Redesigning a minibinder for orotate phosphoribosyltransferase

The target is orotate phosphoribosyltransferase from Streptomyces.

Target sequence: MLPWAVAGPVLGAVPLALAAMSAAQTAGRHLPAAAIRKESKKHGLGKRVEGVDLSGKQVLLVEDTSTTGSSTLVAIKAVHDQSADVAGVLLLVDRGGAGPITAAGVPVRSVFTGSELLAK

Starting binder sequence: SRFRALILYIFAIVAVIIMSYDTREEAEREFNEAANRVSEEYPDDPEVQRAVKAGKRLFDAMMEIFEENQ

The two are predicted to dock like this:
């Protein structure tokens, strides 16, 4: 079993990834957290992954809301580029992004659909 | 919004429980006990009740991902 990490696209997922890391630390466990930029800094090929090196890990990707899945798909590629696996994607709100993520072959779970929250 | 802030706190609590226990059965029991305490402490607060329900959905979703990769 590969060691776990948690990661997510900047900026919306950063509080979630940090909360998971802090929660694991409170439980006496190490869960490294990374943030994934949608684009490299300024000029292309810089690192997209900030925080921890993901190589050799299985990664839980988290995201607050996903409409198209595109930020998540970019994050999946960034994880794979560091020789890590994506174990799954957890969306708080699925506003349509789960479909493209599933089509890319990555398991996805969501807590709410957009209609469940927007009705409020 | 207050609901999103509550969801962040619930996410952290769910993560602590899942990471603290070795089996789904142990984690689920502890989650249910904590969720019931919160629900009973604030029975007339609809935001808390919604957050407790969201926490149950979060627990199931995270456990499914972890279990599929064990």
């Amino acid at each position: 079993m590969l060691p776990w990490a948690v990661a997510g696209p900047v900026l919306g997922a950063v509080p979630l990834a940090l909360a998971a890391m802090s929660a694991a630390q409170t439980a006496g466990r190490h869960l490294p957290a990374a943030a994934i930029r949608k684009e490299s800094k300024k000029h292309g090929l810089g690192k997209r992954v900030e925080g921890v090196d993901l190589s050799g890990k299985q990664v839980l990707l988290v995201e607050d809301t996903s409409t198209t899945g595109s930020s998540t798909l970019v994050a999946i590629k960034a994880v794979h580029d560091q020789s890590a696996d994506v174990a799954g994607v957890l969306l708080l709100v699925d506003r349509g992004g789960a479909g493209p993520i599933t089509a890319a072959g990555v398991p996805v779970r969501s807590v709410f659909t957009g209609s469940e929250l927007l009705a409020k | 919004s207050r609901f999103r802030a509550l969801i962040l706190y619930i996410f952290a609590i769910v993560a602590v429980i899942i990471m603290s226990y070795d089996t789904r059965e142990e984690a689920e029991r502890e989650f249910n006990e904590a969720a019931n305490r919160v629900s009973e402490e604030y029975p007339d607060d609809p935001e808390v009740q919604r957050a407790v329900k969201a926490g149950k959905r979060l627990f199931d979703a995270m456990m499914e991902i972890f279990e599929e990769n064990q």

Every structure and outcome here is a computer's prediction, and none has been measured at the bench.

1. What happens with alanine in place of Val16 and isoleucine in place of Leu58 in the starting binder? Prediction: computed affinity rises, and this mutant becomes the reference, the design that further swaps build on. Ala16, in the binder's first helix, still meets target Ala23, and Ile58, in the third, still meets target Val111. Binder Ala61 eases away from target Arg109. These contacts do not explain the gain.

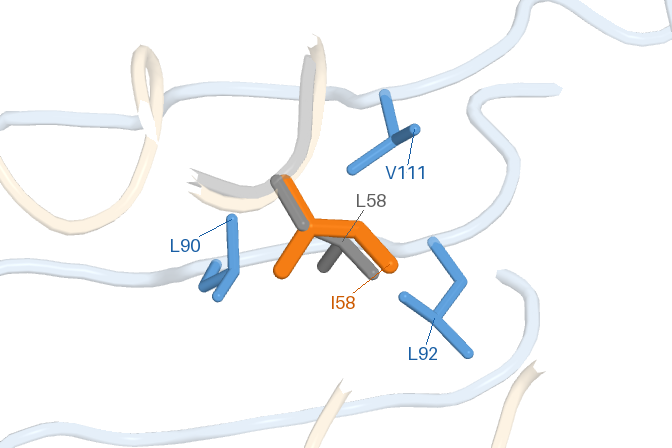
Isoleucine (orange) in place of Leu58 (gray), with target Leu90, Leu92 and Val111 (blue). These views use one predicted model apiece and draw its polar contacts as dashes; the description keeps to bonds found in a majority of the models.

2. What about leucine in place of Phe11 and isoleucine in place of Ala15 in the binder's first helix? Prediction: modelled affinity is lower, so the reference stands. Leu11 keeps target Leu16 and Leu90, while Ile15 reaches target Leu60 as well as Ala20. However, binder Leu8 loses target Pro15, and binder Ile65 loses target Leu90. Redistributing bulk here may unsettle the neighboring hydrophobic contacts.

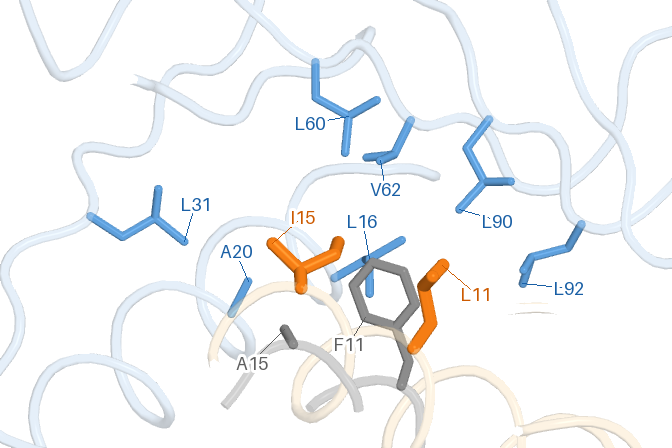
Leucine in place of Phe11 and isoleucine in place of Ala15, with target Leu16, Ala20, Leu60 and Leu90.

3. How does the binder fare with tryptophan in place of Ile65 and serine in place of Asn69? Prediction: expected affinity falls sharply, and both swaps are dropped. In the reference, Ile65 nestles among target Leu60, Ala87, Gly88, Leu90 and Arg109, while Asn69 hydrogen-bonds to the Ala87 backbone. The mutant cannot be placed reliably on the target. Tryptophan may be too large, or serine too short.

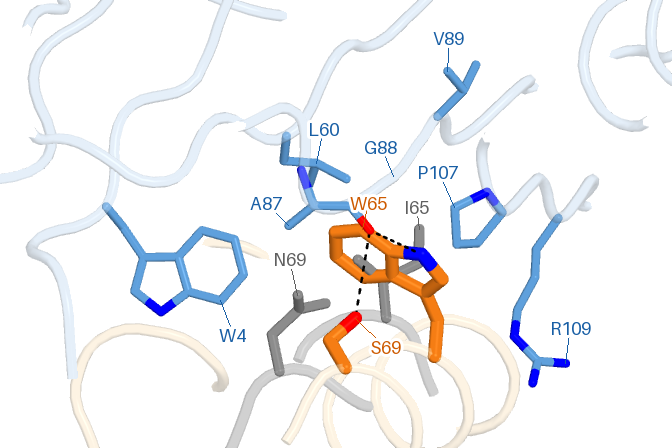
Tryptophan in place of Ile65 and serine in place of Asn69, with target Trp4, Leu60, Ala87 and Arg109.

4. What do histidine in place of Arg57 and aspartate in place of Ala61 do to the binder? Prediction: they are expected to impair binding severely, so neither stays. Arg57 normally forms a salt bridge with target Glu116 and a hydrogen bond to the target's Val111 backbone, while Ala61 grazes target Leu90 and Arg109. No trustworthy bound arrangement emerges. Histidine may lack the reach and charge, and aspartate may sit poorly beside leucine.

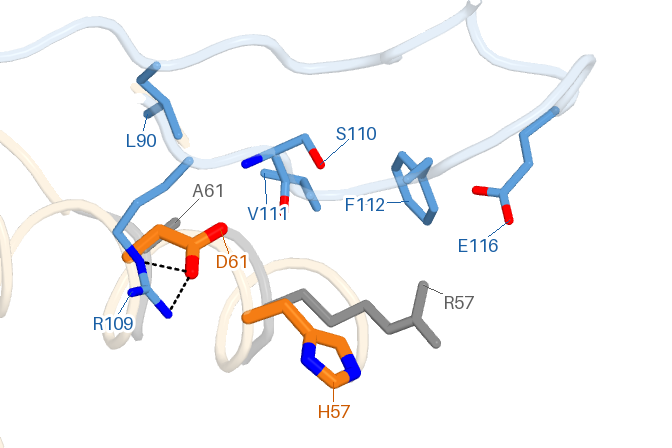
Histidine in place of Arg57 and aspartate in place of Ala61, with target Leu90, Arg109, Val111 and Glu116.

5. What if the binder has lysine in place of Ala12 and methionine in place of Ile65? Prediction: computed affinity falls, and the reference holds. Position 12 trades contact with target Ala19 for a hydrogen bond to target Ser22. Position 65 gains target Val89 and Val108 but gives up Leu60 and Ala87. The new contacts may not repay the lost nonpolar ones.

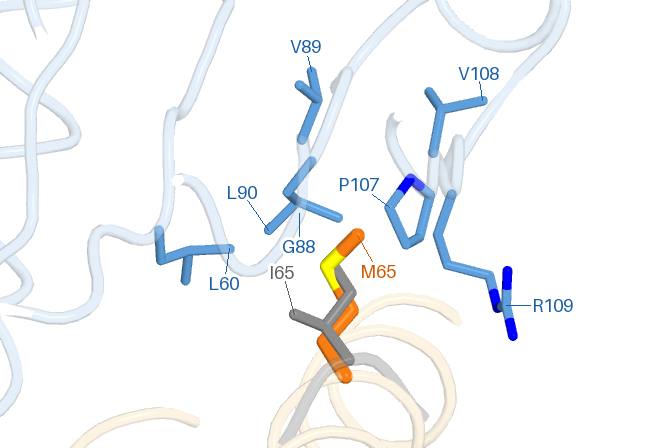
Methionine in place of Ile65, with target Leu60, Val89, Leu90 and Val108.

6. How about methionine in place of Ala12 and phenylalanine in place of Met19 on the binder? Prediction: the pair is expected to boost binding, and this mutant becomes the reference. Met12 stays against target Ala19. Phe19 leaves target Trp4 for Ala23, Ala24, Arg29 and Leu31, preserving the backbone hydrogen bond to Arg29. A flat ring plausibly suits this alanine-rich surface, though either swap could be responsible.

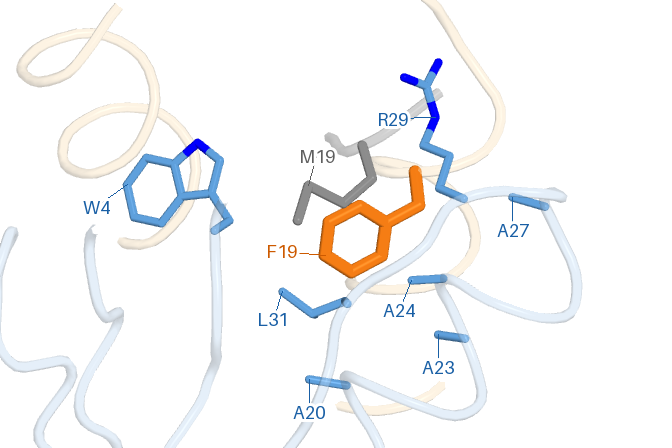
Phenylalanine in place of Met19, with target Trp4, Ala23, Ala24, Arg29 and Leu31.

7. What follows from glutamate in place of Phe3 and leucine in place of Phe66 in the binder? Prediction: modelled affinity is about the same, so the reference is kept. Glu3 loses target Phe112, retains Leu117 and hydrogen-bonds to the Leu118 backbone. Leu66 holds target Trp4 but loses Leu60. Gains and losses may cancel.

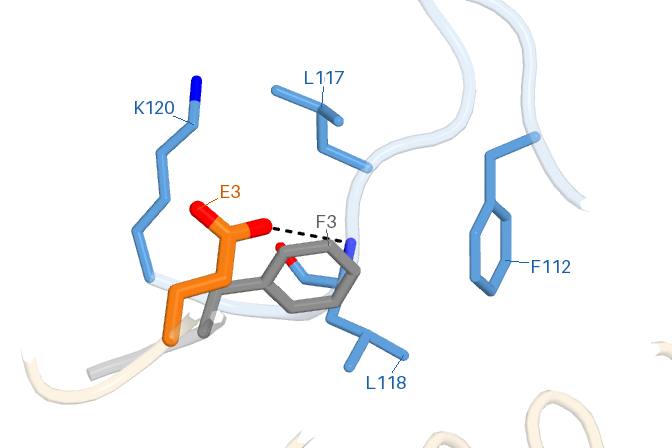
Glutamate in place of Phe3, with target Phe112, Leu117 and Leu118.

8. How does the binder respond to phenylalanine in place of Arg57 and arginine in place of Asn69? Prediction: expected affinity is much lower, and the mutant is discarded. Phe57 only brushes target Val111, losing the hydrogen bond there and the salt bridge to target Glu116. Arg69 finds polar partners in target Gln58 and Asp85 but forfeits the bond to the Ala87 backbone. The new links apparently cannot replace the old.

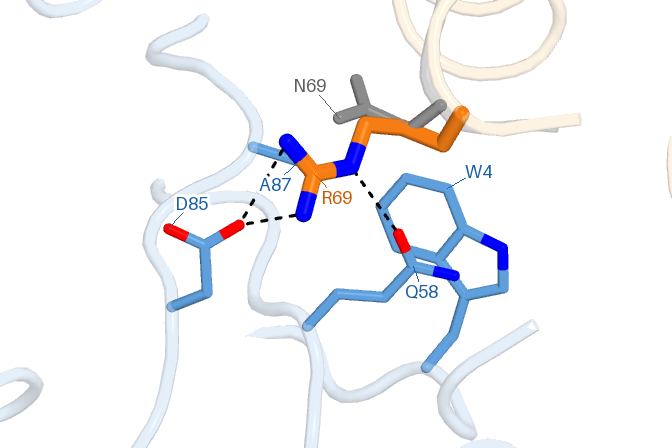
Arginine in place of Asn69, with target Trp4, Gln58, Asp85 and Ala87.

9. What comes of tryptophan in place of Met12 and phenylalanine in place of Ile65 on the binder? Prediction: computed affinity hardly moves, and neither swap is kept. Trp12 spreads from target Ala19 onto Ser22, Ala23 and Thr26. Phe65 exchanges target Ala87 and Leu90 for Val89 and Pro107, and binder Glu68 loses its salt bridge to target Arg109. Broader coverage at one site may offset disruption at the other.

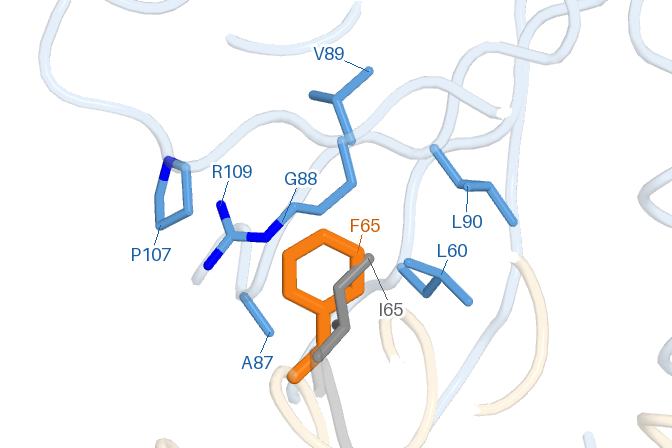
Phenylalanine in place of Ile65, with target Leu60, Val89, Pro107 and Arg109.

10. What about glutamate in place of Asp22, in a binder loop, and glutamine in place of Glu68? Prediction: modelled affinity is essentially unchanged, and the reference stays. The salt bridges to target Arg29 and Arg109, respectively, both fade to glancing contacts. Neither seems essential, perhaps because water competes well for these charges.

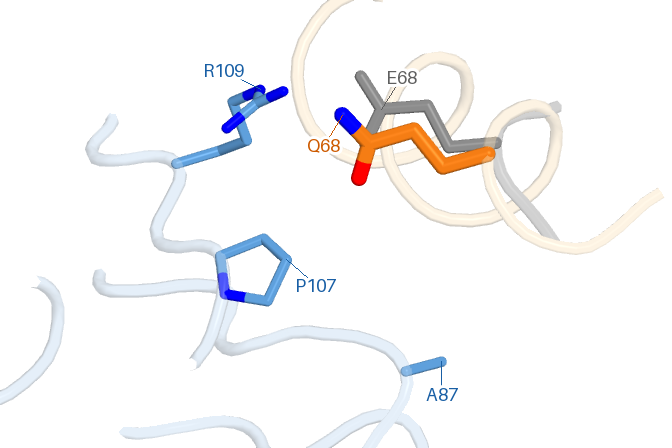
Glutamine in place of Glu68, with target Ala87, Pro107 and Arg109.

11. What happens with phenylalanine in place of both Arg4 and Met12 in the binder? Prediction: expected affinity is higher, making this mutant the reference. Position 4 surrenders a salt bridge to target Asp64 and a hydrogen bond to Thr65, resting instead on target Pro15. Phe12 covers target Ser22 and Ala23 as well as Ala19. Together, the rings may gain more along this target helix than the polar links provided.

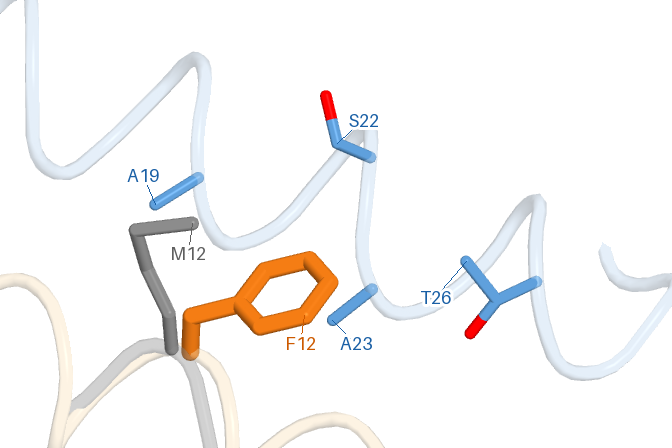
Phenylalanine in place of Met12, with target Ala19, Ser22, Ala23 and Thr26.

12. How does the binder do with tyrosine in place of both Phe19 and Glu68? Prediction: the swaps are expected to diminish binding greatly and are dropped. Tyr19 keeps target Ala24 and Leu31 but shifts from Ala23 toward Arg29. Tyr68 trades the salt bridge with target Arg109 for contact with Pro107. Since mutant 10 tolerates losing that bridge, suspicion falls on a poorly accommodated hydroxyl at 19 or a bulky ring at 68.

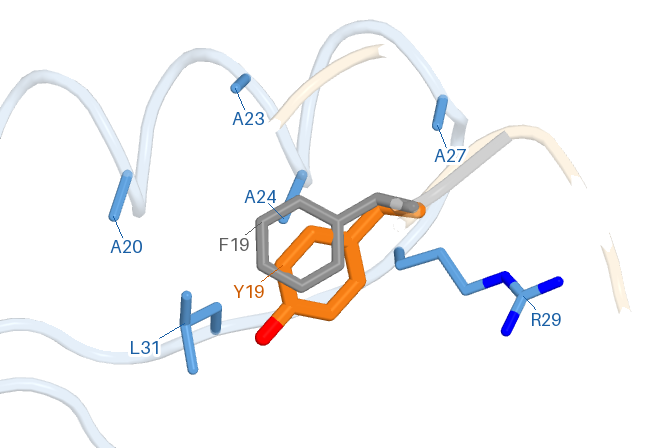
Tyrosine in place of Phe19, with target Ala23, Ala24, Arg29 and Leu31.

13. What if the binder carries leucine in place of Phe3 and valine in place of Ile7? Prediction: computed affinity stays about level, and the reference remains. Leu3 still meets target Leu117, while the shorter Val7 loses target Phe112 and only skims Leu92. This end of the helix seems to tolerate smaller hydrophobic side chains.

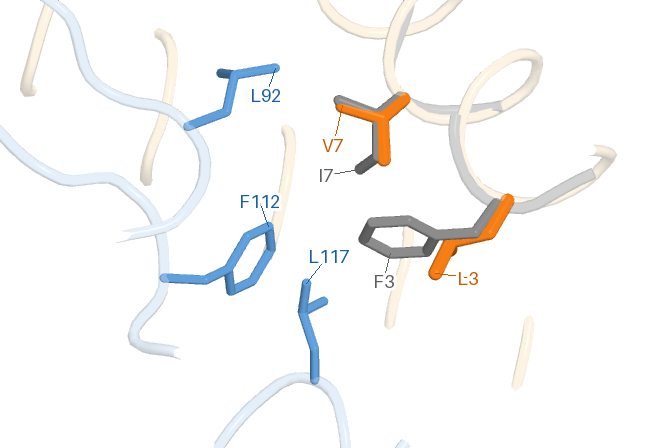
Leucine in place of Phe3 and valine in place of Ile7, with target Leu92, Phe112 and Leu117.

14. What is the effect of asparagine in place of Ile7 and aspartate in place of Ala61 on the binder? Prediction: modelled affinity falls steeply, so both are rejected. Ile7 normally lies against target Leu92 and Phe112, and Ala61 near target Leu90, but the mutant has no dependable placement. Polar groups probably suit these oily surroundings badly. Asp61 also appears in mutant 4, which makes it a suspect, though it is never tested alone.

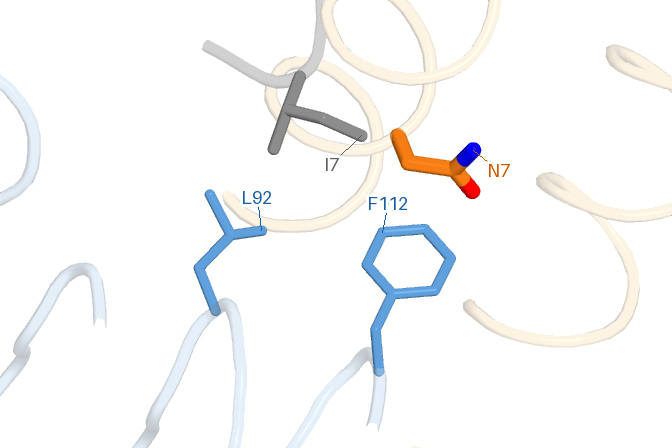
Asparagine in place of Ile7, with target Leu92 and Phe112.

15. How about histidine in place of Phe4 and leucine in place of Phe19 in the binder? Prediction: this pair is expected to impair binding heavily, and the reference stands. His4 leaves target Pro15 to hydrogen-bond with Asp64. Leu19 retains target Ala24 and the backbone bond to Arg29, but loses Ala23 and Leu31. Reduced hydrophobic coverage is a likely cause.

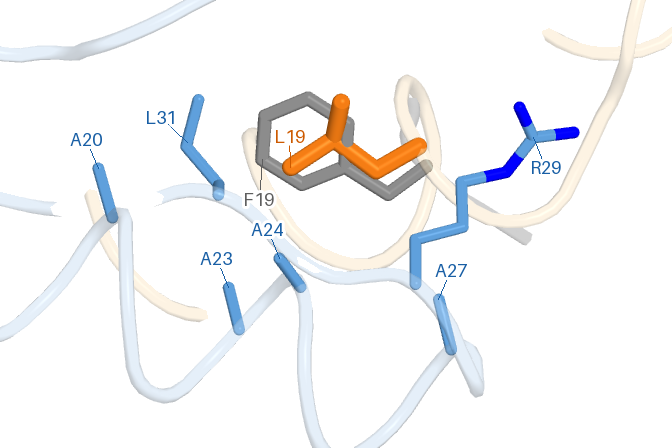
Leucine in place of Phe19, with target Ala23, Ala24, Arg29 and Leu31.

16. What does leucine in place of both Ile7 and Glu68 do to the binder? Prediction: computed affinity rises, and this mutant takes over as the reference. Leu7 keeps target Leu92 and Phe112, while Leu68 gives up the salt bridge to target Arg109 and leans on Pro107. Binder Phe3 gains target Phe112, and binder Phe4 moves from target Pro15 to Asp64 and Val93. The nonpolar fit may be better at either end.

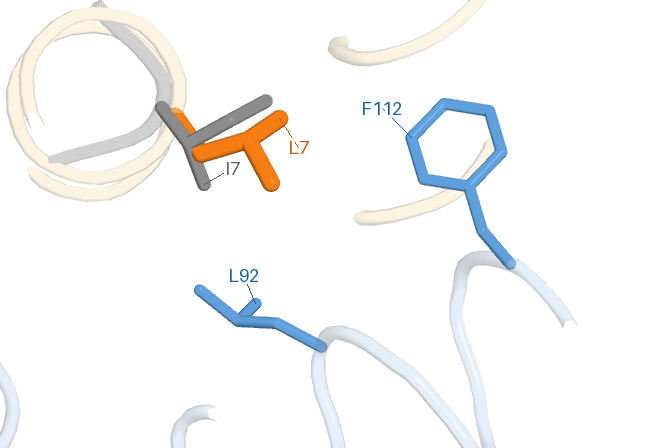
Leucine in place of Ile7, with target Leu92 and Phe112.

17. What results from phenylalanine in place of Tyr21 and threonine in place of Ile58 in the binder? Prediction: expected affinity is much the same, and neither swap is adopted. Either ring at loop position 21 makes only light contact with target Arg29. Thr58 draws back from target Val111, suggesting that close contact from this position is dispensable.

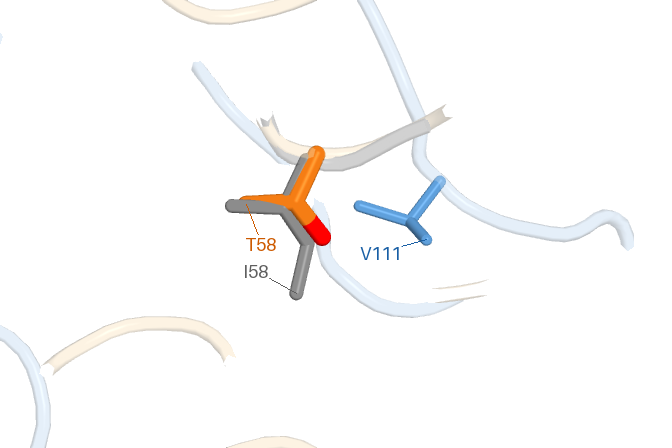
Threonine in place of Ile58, with target Val111.

18. How does the binder fare with lysine in place of Arg57 and tyrosine in place of Phe66? Prediction: modelled affinity is lower, so the reference holds. Lys57 preserves the salt bridge to target Glu116 but not the hydrogen bond to the Val111 backbone. Tyr66 keeps target Trp4 and exchanges Leu60 for Leu2. Charge alone may be insufficient at 57, although the tyrosine could also be at fault.

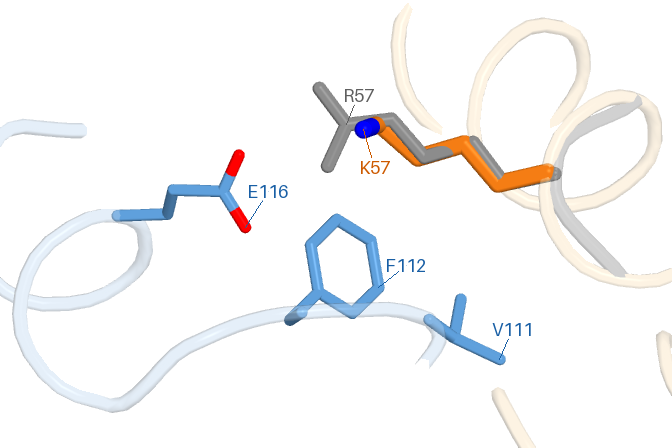
Lysine in place of Arg57, with target Val111, Phe112 and Glu116.

19. What about methionine in place of Ala5 and glutamate in place of Ala34, in the binder's first and second helices? Prediction: computed affinity shows no real change, and the reference is retained. Neither position touches the target consistently before or after, which probably explains the indifference.

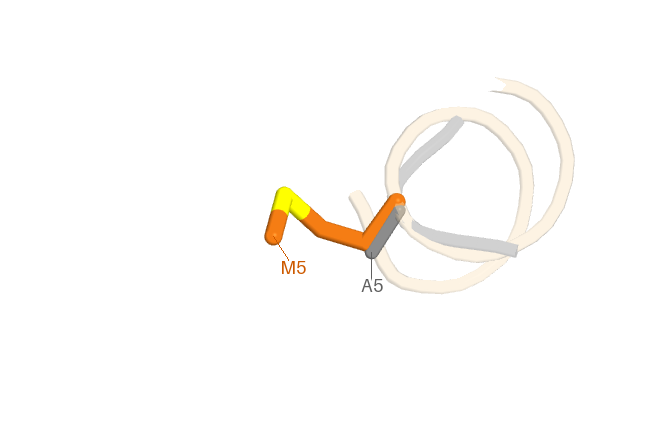
Methionine in place of Ala5, with no target residue near enough to show.

The best design overall is mutant 16, whose predicted affinity is far higher than the starting binder's and whose interface is modelled with confidence. It carries Phe4, Leu7, Phe12, Ala16, Phe19, Ile58 and Leu68.

Final binder sequence: SRFFALLLYIFFIVAAIIFSYDTREEAEREFNEAANRVSEEYPDDPEVQRAVKAGKRIFDAMMEIFELNQ

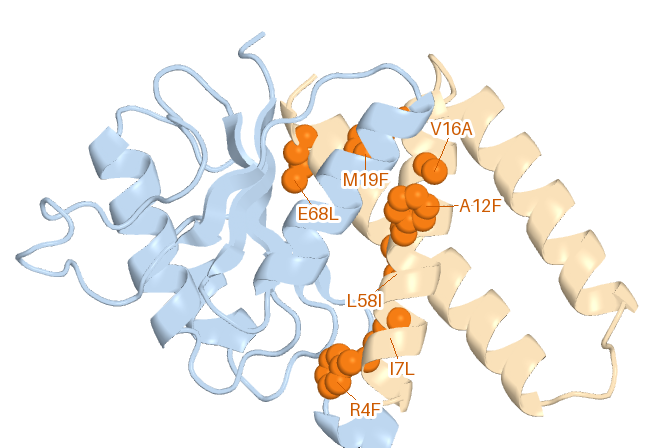
The final complex, with the target pale blue, the binder pale orange and side chains that differ from the start as orange spheres.

So what does this target want? The predictions favor a broad hydrophobic face along the binder's first helix. Phenylalanines at 11, 12 and 19 cover the target's alanine-rich helix and nearby leucines, while binder Phe3, Phe4 and Leu7 meet the region around target Leu92, Val93 and Phe112.

On the third helix, they favor isoleucine at 65, with nonpolar neighbors at 66 and 68, flanked by polar side chains that reach the target's backbone. Binder Arg57 bonds to target Val111 while pairing with Glu116, and binder Asn69 bonds to target Ala87. Salt bridges from binder positions 4, 22 and 68 appear expendable.

Because the swaps come in pairs, each single-position lesson is an inference. With that caution, the predictions argue against replacing binder Arg57 or Asn69, putting aspartate at 61 or asparagine at 7, crowding 65 with tryptophan, or exchanging Phe19 for tyrosine or leucine.